Mutating a minibinder against an Aquificales restriction endonuclease

A phenylalanine at the end of a helix is the landmark of this site on a restriction endonuclease from Aquificales. Several side chains of the starting design, an 89-residue minibinder, gather around its ring. All structures and binding outcomes here come from prediction, and none has been measured.

Target sequence: MTNPNLRKTIELYSTRPSEELVQFLNGLSKPSLIALCIDLLTLYFNDKNSSRLRELTTLWICGFQPNSEKLGYNGYRMDVDAGGRVDCEVKPQNTDDPRKKLNGGGSFNDYTLERFSRDLENNPIILVSGFVGGKLIYIFEFRFECLKEKLKGLLERRFPEGQRREGEYLRSAGFSFRDYKDCPSLKLAYLRDDWYSFKDYLSRDLTKYFEEFRRWKV

Starting binder: MDDEIEEYFSQLTIAELVQALIAELQSDEEDENRHDFIYIALRQLAKKDDDYSVDEFIAMLVKRIKSDKLAKLYDIMREELGYDDEDED

That residue, target Phe45, follows a largely hydrophobic stripe of Ile34, Cys37, Ile38, Leu40, Leu41 and Tyr44. Binder helices 3 and 4 cover much of the stripe, while helix 2 also reaches target Tyr13 and Arg54. Each design is made from the template, meaning the best binder so far.

Design 1. Leu21Tyr with Leu42Ala produces weaker predicted binding. In helix 2, the tyrosine keeps the leucine's contacts with target Leu40 and Leu41 and adds a hydrogen bond to the Leu40 backbone. In helix 3, Ala42 no longer reaches target Leu41, and elsewhere hydrogen bonds to target Asp96 disappear. Lost packing or the bulkier ring may outweigh the new bond.

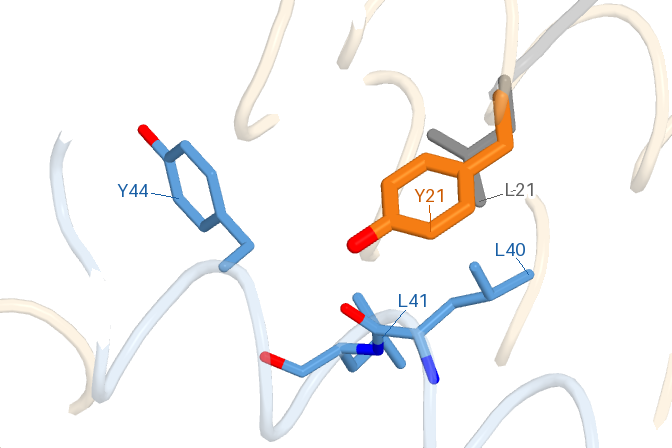
Leu21Tyr, with the old side chain in gray, the new one in orange, and target Leu40, Leu41 and Tyr44 in blue. Only one of the repeated predictions is pictured each time, with dashes for its possible hydrogen bonds; some don't hold up in repeat predictions, and the text doesn't count them.

Design 2. The binder takes Leu21His and Ile22Pro, and predicted binding declines steeply. In the template, these helix 2 positions rest on target Leu40 and Leu41, and on Thr9 and Tyr13, respectively. The variant cannot be placed reliably, so its contacts are unknown. Proline plausibly disrupts the helix, and histidine may be too polar beside the target leucines.

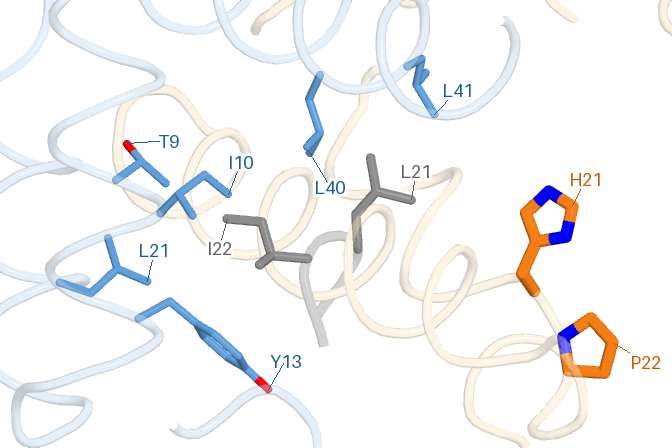
Leu21His and Ile22Pro laid onto the template's pose, near target Thr9, Tyr13, Leu40 and Leu41.

Design 3. Versus the template, Gln19Met with Gln26Arg is predicted to bind about equally well. Met19 extends a contact with target Leu21 to Val22 and Leu25. Arg26 hydrogen-bonds to target Ser14 and the Gly134 backbone, but its own backbone lets go of target Arg54, and the binder's bonds to target Asp96 also go. Gains and losses apparently cancel, and the template stays.

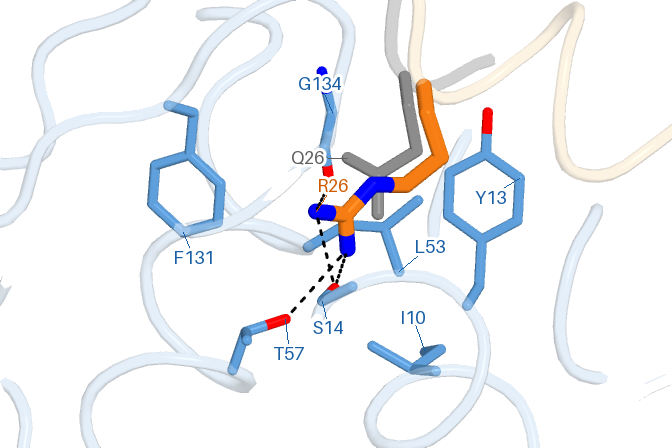
Gln26Arg among target Tyr13, Ser14, Leu53 and Gly134.

Design 4. Ala15Phe and Arg34Met are expected to lower affinity sharply. Binder Ala15 sits against target Leu25, whereas Phe15 finds no stable partner. Met34 in helix 3 touches target Tyr44 and Leu53 but lacks arginine's hydrogen bond to Tyr44. The binder shifts and sheds other helix 2 contacts, perhaps because a ring cannot fit where alanine does.

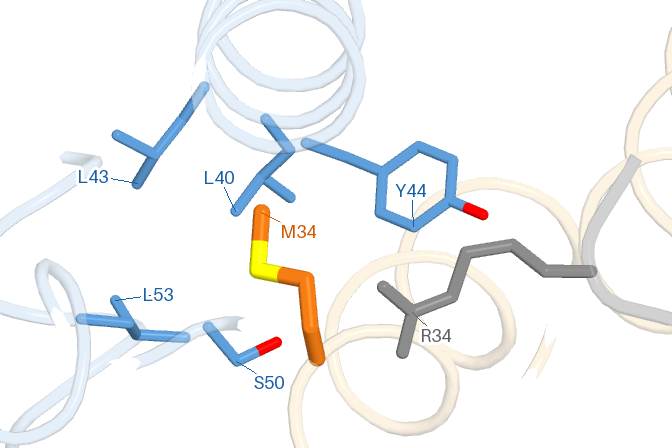
Arg34Met near target Tyr44 and Leu53, with the template binder laid onto the variant's pose.

Design 5. The binder bearing Ile22Arg and Lys48Ala is modelled to engage the target far less tightly than the template does. Arg22 keeps target Thr9 and Tyr13, adds Ile10 and Leu40, and hydrogen-bonds to Ser14. Ala48 retains the backbone bond to target Lys30. Burying a charge among hydrophobic residues may be the cost, along with contacts lost elsewhere to target Leu53 and Asp96.

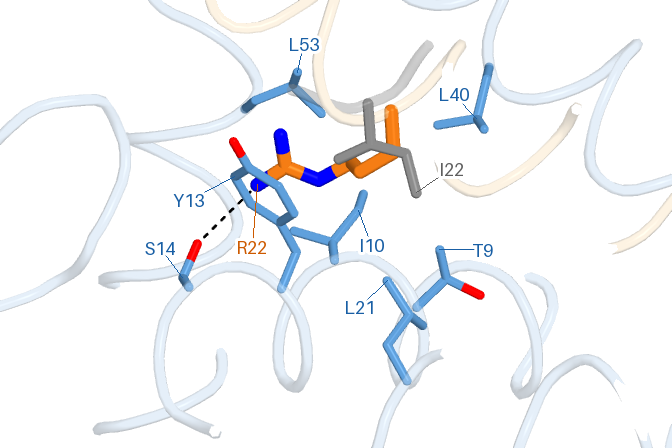
Ile22Arg among target Thr9, Ile10, Tyr13, Ser14 and Leu40.

Design 6. With Leu45Met and Leu61Phe, the binder ranks alongside the template in predicted binding. Met45 touches target Cys37 as leucine does, and Phe61 in helix 4 adds target Phe45 to Ile38 and Leu41. However, binder Leu21 comes away from target Leu40 and Leu41, so the larger ring may simply redistribute packing. Neither mutation is kept.

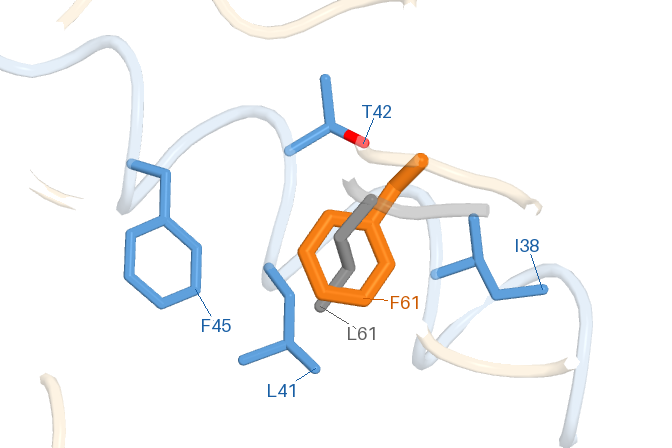
Leu61Phe beside target Ile38, Leu41, Thr42 and Phe45.

Design 7. Gln19Val with Ile22Tyr produces tighter predicted binding. Val19 keeps the contact with target Leu21. Where isoleucine meets target Thr9 and Tyr13, Tyr22 spans Ile10, Tyr13, Leu40 and Leu53. An uncharged ring probably fills this hydrophobic patch well enough to offset lost hydrogen bonds to target Asp96 and Lys30, though valine may share the credit. This design becomes the template.

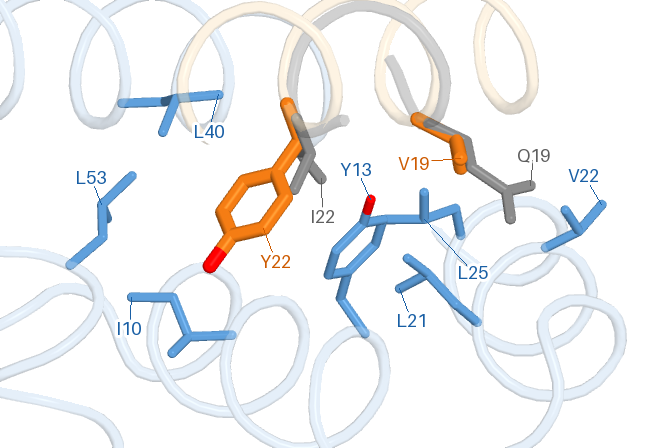
Gln19Val and Ile22Tyr with target Ile10, Tyr13, Leu21, Leu40 and Leu53.

Design 8. The loop after binder helix 2 receives Asp28Glu and Glu30Leu, and the computed outcome is a large decline in binding. In the template, Asp28 hydrogen-bonds to target Asn94 and Glu30 to target Tyr44. No trustworthy arrangement emerges for the variant. Leucine's side chain cannot hydrogen-bond and glutamate may overreach at position 28, but both explanations are conjecture.

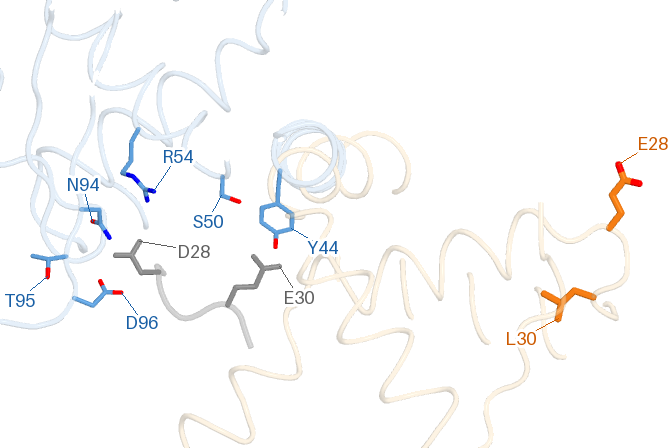
Asp28Glu and Glu30Leu laid onto the template's pose, near target Tyr44, Arg54, Asn94 and Asp96.

Design 9. Against the template, Glu30Gly with Tyr52Pro is predicted to bind worse. Gly30 gives up the hydrogen bond to target Tyr44. Pro52, in the loop after helix 3, still touches target Ile34, but binder Asp49 no longer does, and Gln26 loses its backbone bond to target Arg54. Both substitutions alter backbone flexibility, which may unsettle the loops.

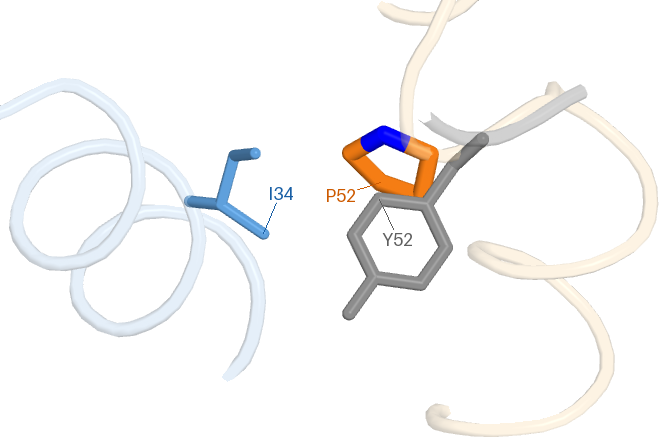
Tyr52Pro beside target Ile34.

Design 10. Ser67Thr and Leu70Phe are expected to raise affinity. Thr67, in the loop before helix 5, preserves serine's hydrogen bond to the target Phe45 backbone and adds packing against Asn46 and Lys48. Phe70 replaces leucine against target Phe45, and binder Lys69 gains contact with target Tyr44. The extra methyl group and the aromatic pairing may both improve the fit around this helix end. Both mutations enter the template.

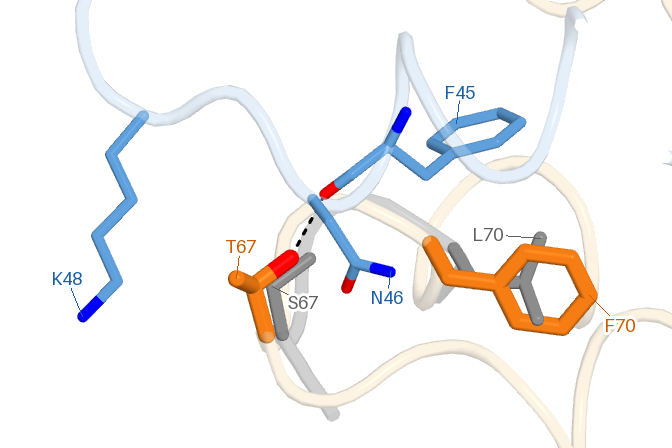
Ser67Thr and Leu70Phe with target Phe45, Asn46 and Lys48.

Design 11. The binder bearing Gln11Lys and Gln26Glu is modelled to hold the target about as tightly as the template does. Position 11 in helix 1 makes no lasting contact either way. Glu26 forms a salt bridge with target Arg54 but gives up packing on Tyr13 and hydrogen bonds to the Gly133 and Gly134 backbones. The trade looks even, and the template is unchanged.

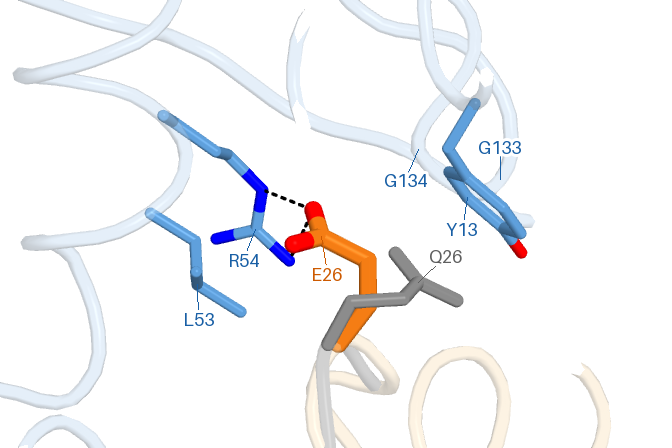
Gln26Glu near target Tyr13, Arg54, Gly133 and Gly134.

Design 12. With Phe57Leu and Lys69Arg, predicted binding is roughly level with the template's. Leu57 in helix 4 keeps target Ile38 but loses Ile34. Arg69 retains lysine's contacts and adds hydrogen bonds to target Tyr44 and Ser50. These may compensate for the reduced packing, or both changes may matter little. Neither is carried forward.

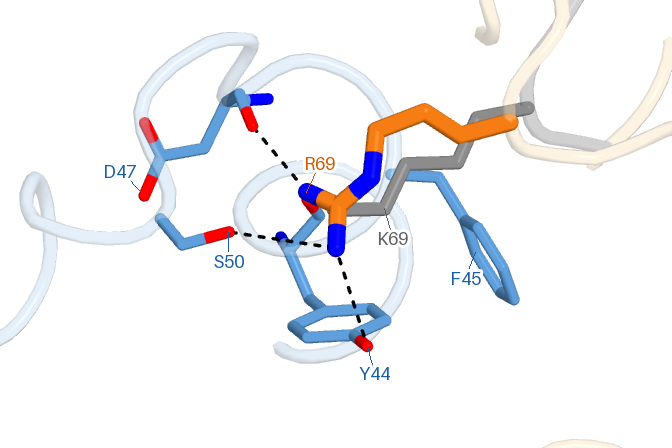
Lys69Arg with target Tyr44, Phe45, Asp47 and Ser50.

Design 13. Leu21Arg with Tyr52Asn produces much weaker predicted binding. Arg21 leaves target Leu40 and Leu41, and Asn52 leaves target Ile34. The binder repositions, losing contacts at the start of helix 2 and bringing its Phe37 onto target Tyr13, Leu40 and Leu53. Polar replacements at two hydrophobic contacts probably undermine the original arrangement.

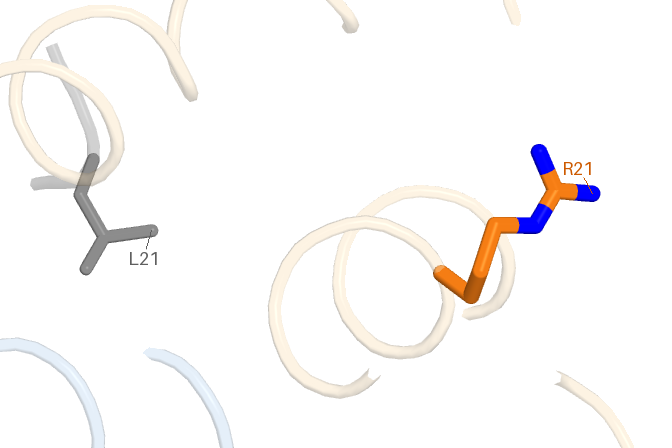
Leu21Arg, with the template binder laid onto the variant's pose.

Design 14. The mutations are Leu21Phe and Tyr52Phe, and computed binding falls markedly. Phe21 keeps target Leu41 but exchanges Leu40 for Cys37, while Phe52 stays on target Ile34. Binder Gln26 loses its contacts with target Tyr13 and the Gly133 and Gly134 backbones. The ring at position 21 may nudge helix 2, although the missing hydroxyl at position 52 could also matter.

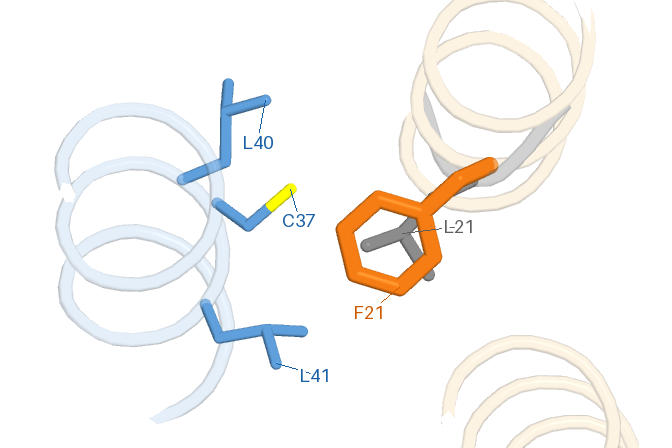
Leu21Phe beside target Cys37, Leu40 and Leu41.

Design 15. Compared with the template, Leu21Phe with Tyr22Gln is predicted to bind worse. Phe21 again moves from target Leu40 to Cys37, and binder Gln26 again loses hydrogen bonds. Gln22 keeps only target Tyr13 from the patch that tyrosine covers, suggesting poorer filling. The contacts do not explain why the decline is smaller than in design 14.

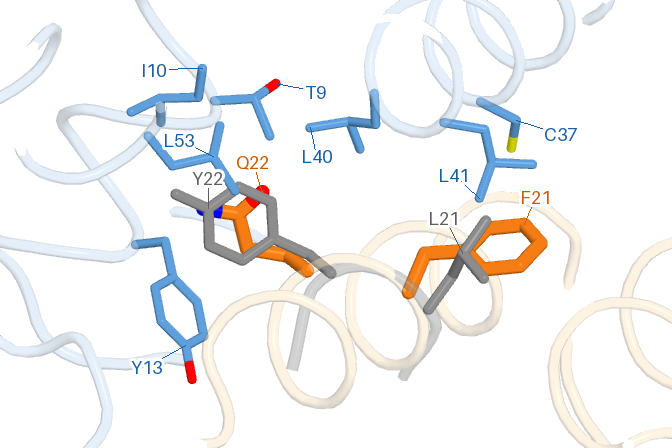
Leu21Phe and Tyr22Gln among target Ile10, Tyr13, Cys37, Leu40, Leu41 and Leu53.

Design 16. Leu25Gln and Lys66Met are expected to reduce affinity greatly. Binder Leu25 lies on target Leu40, Leu41 and Tyr44. Glutamine exchanges Leu41 for Leu53 and hydrogen-bonds to the Leu40 backbone, while binder Leu21, one turn away, loses both its target leucines. Met66 keeps the backbone bond to target Asn46, so the amide on the hydrophobic stripe is the likelier cause.

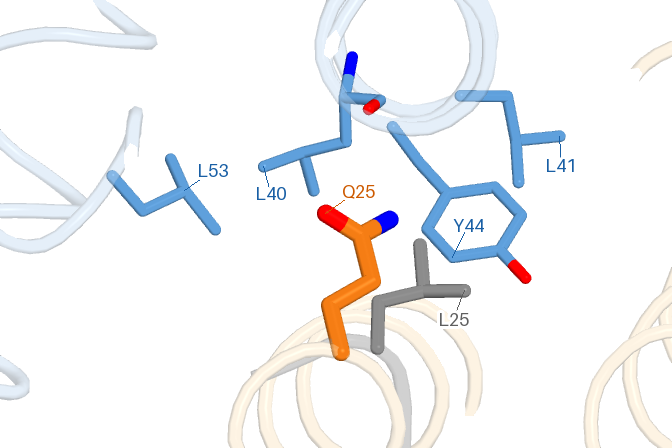
Leu25Gln with target Leu40, Leu41, Tyr44 and Leu53.

Design 10 is the best overall, carrying Gln19Val, Ile22Tyr, Ser67Thr and Leu70Phe. It is predicted to bind better than the starting design, and its interface is modelled with confidence.

Final binder: MDDEIEEYFSQLTIAELVVALYAELQSDEEDENRHDFIYIALRQLAKKDDDYSVDEFIAMLVKRIKTDKFAKLYDIMREELGYDDEDED

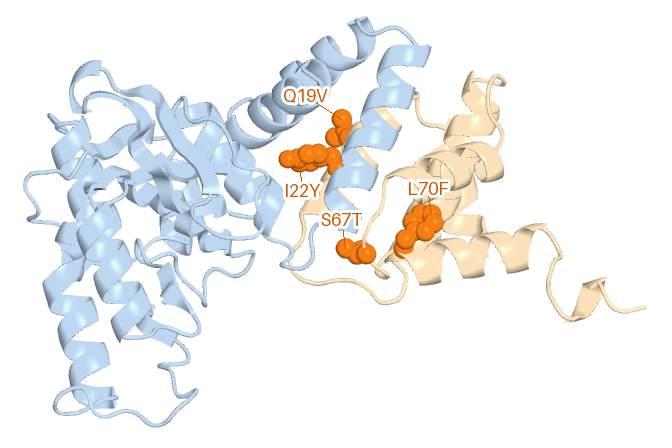
The final complex, with the target in pale blue, the binder in pale orange, and side chains that differ from the start as orange spheres.

The predictions favor closely fitted hydrophobic packing with polar contacts at its edges, although paired mutations leave each residue's share uncertain. On binder helix 2, they favor a small residue at 15, leucines at 21 and 25 against target Leu40 and Leu41, and tyrosine at 22 against the target's Tyr13 patch, accompanied by valine at 19. Around target Phe45, they favor threonine at binder position 67 together with phenylalanine at 70. Binder Ile38, Leu42 and Leu61 supply further nonpolar packing along the stripe, while Asp28 and Arg34 hydrogen-bond to target Asn94 and Tyr44.

Binder positions 45, 57, 61 and 69 appear to tolerate chemically similar replacements, and 26 accepts long side chains of either charge. The predictions disfavor designs with rings or charge at 21, proline, arginine or glutamine at 22, an amide at 25, bulk at 15, or the replacements tried at loop positions 28, 30 and 52. An added hydrogen bond does not appear to repay disturbed hydrophobic packing on this target.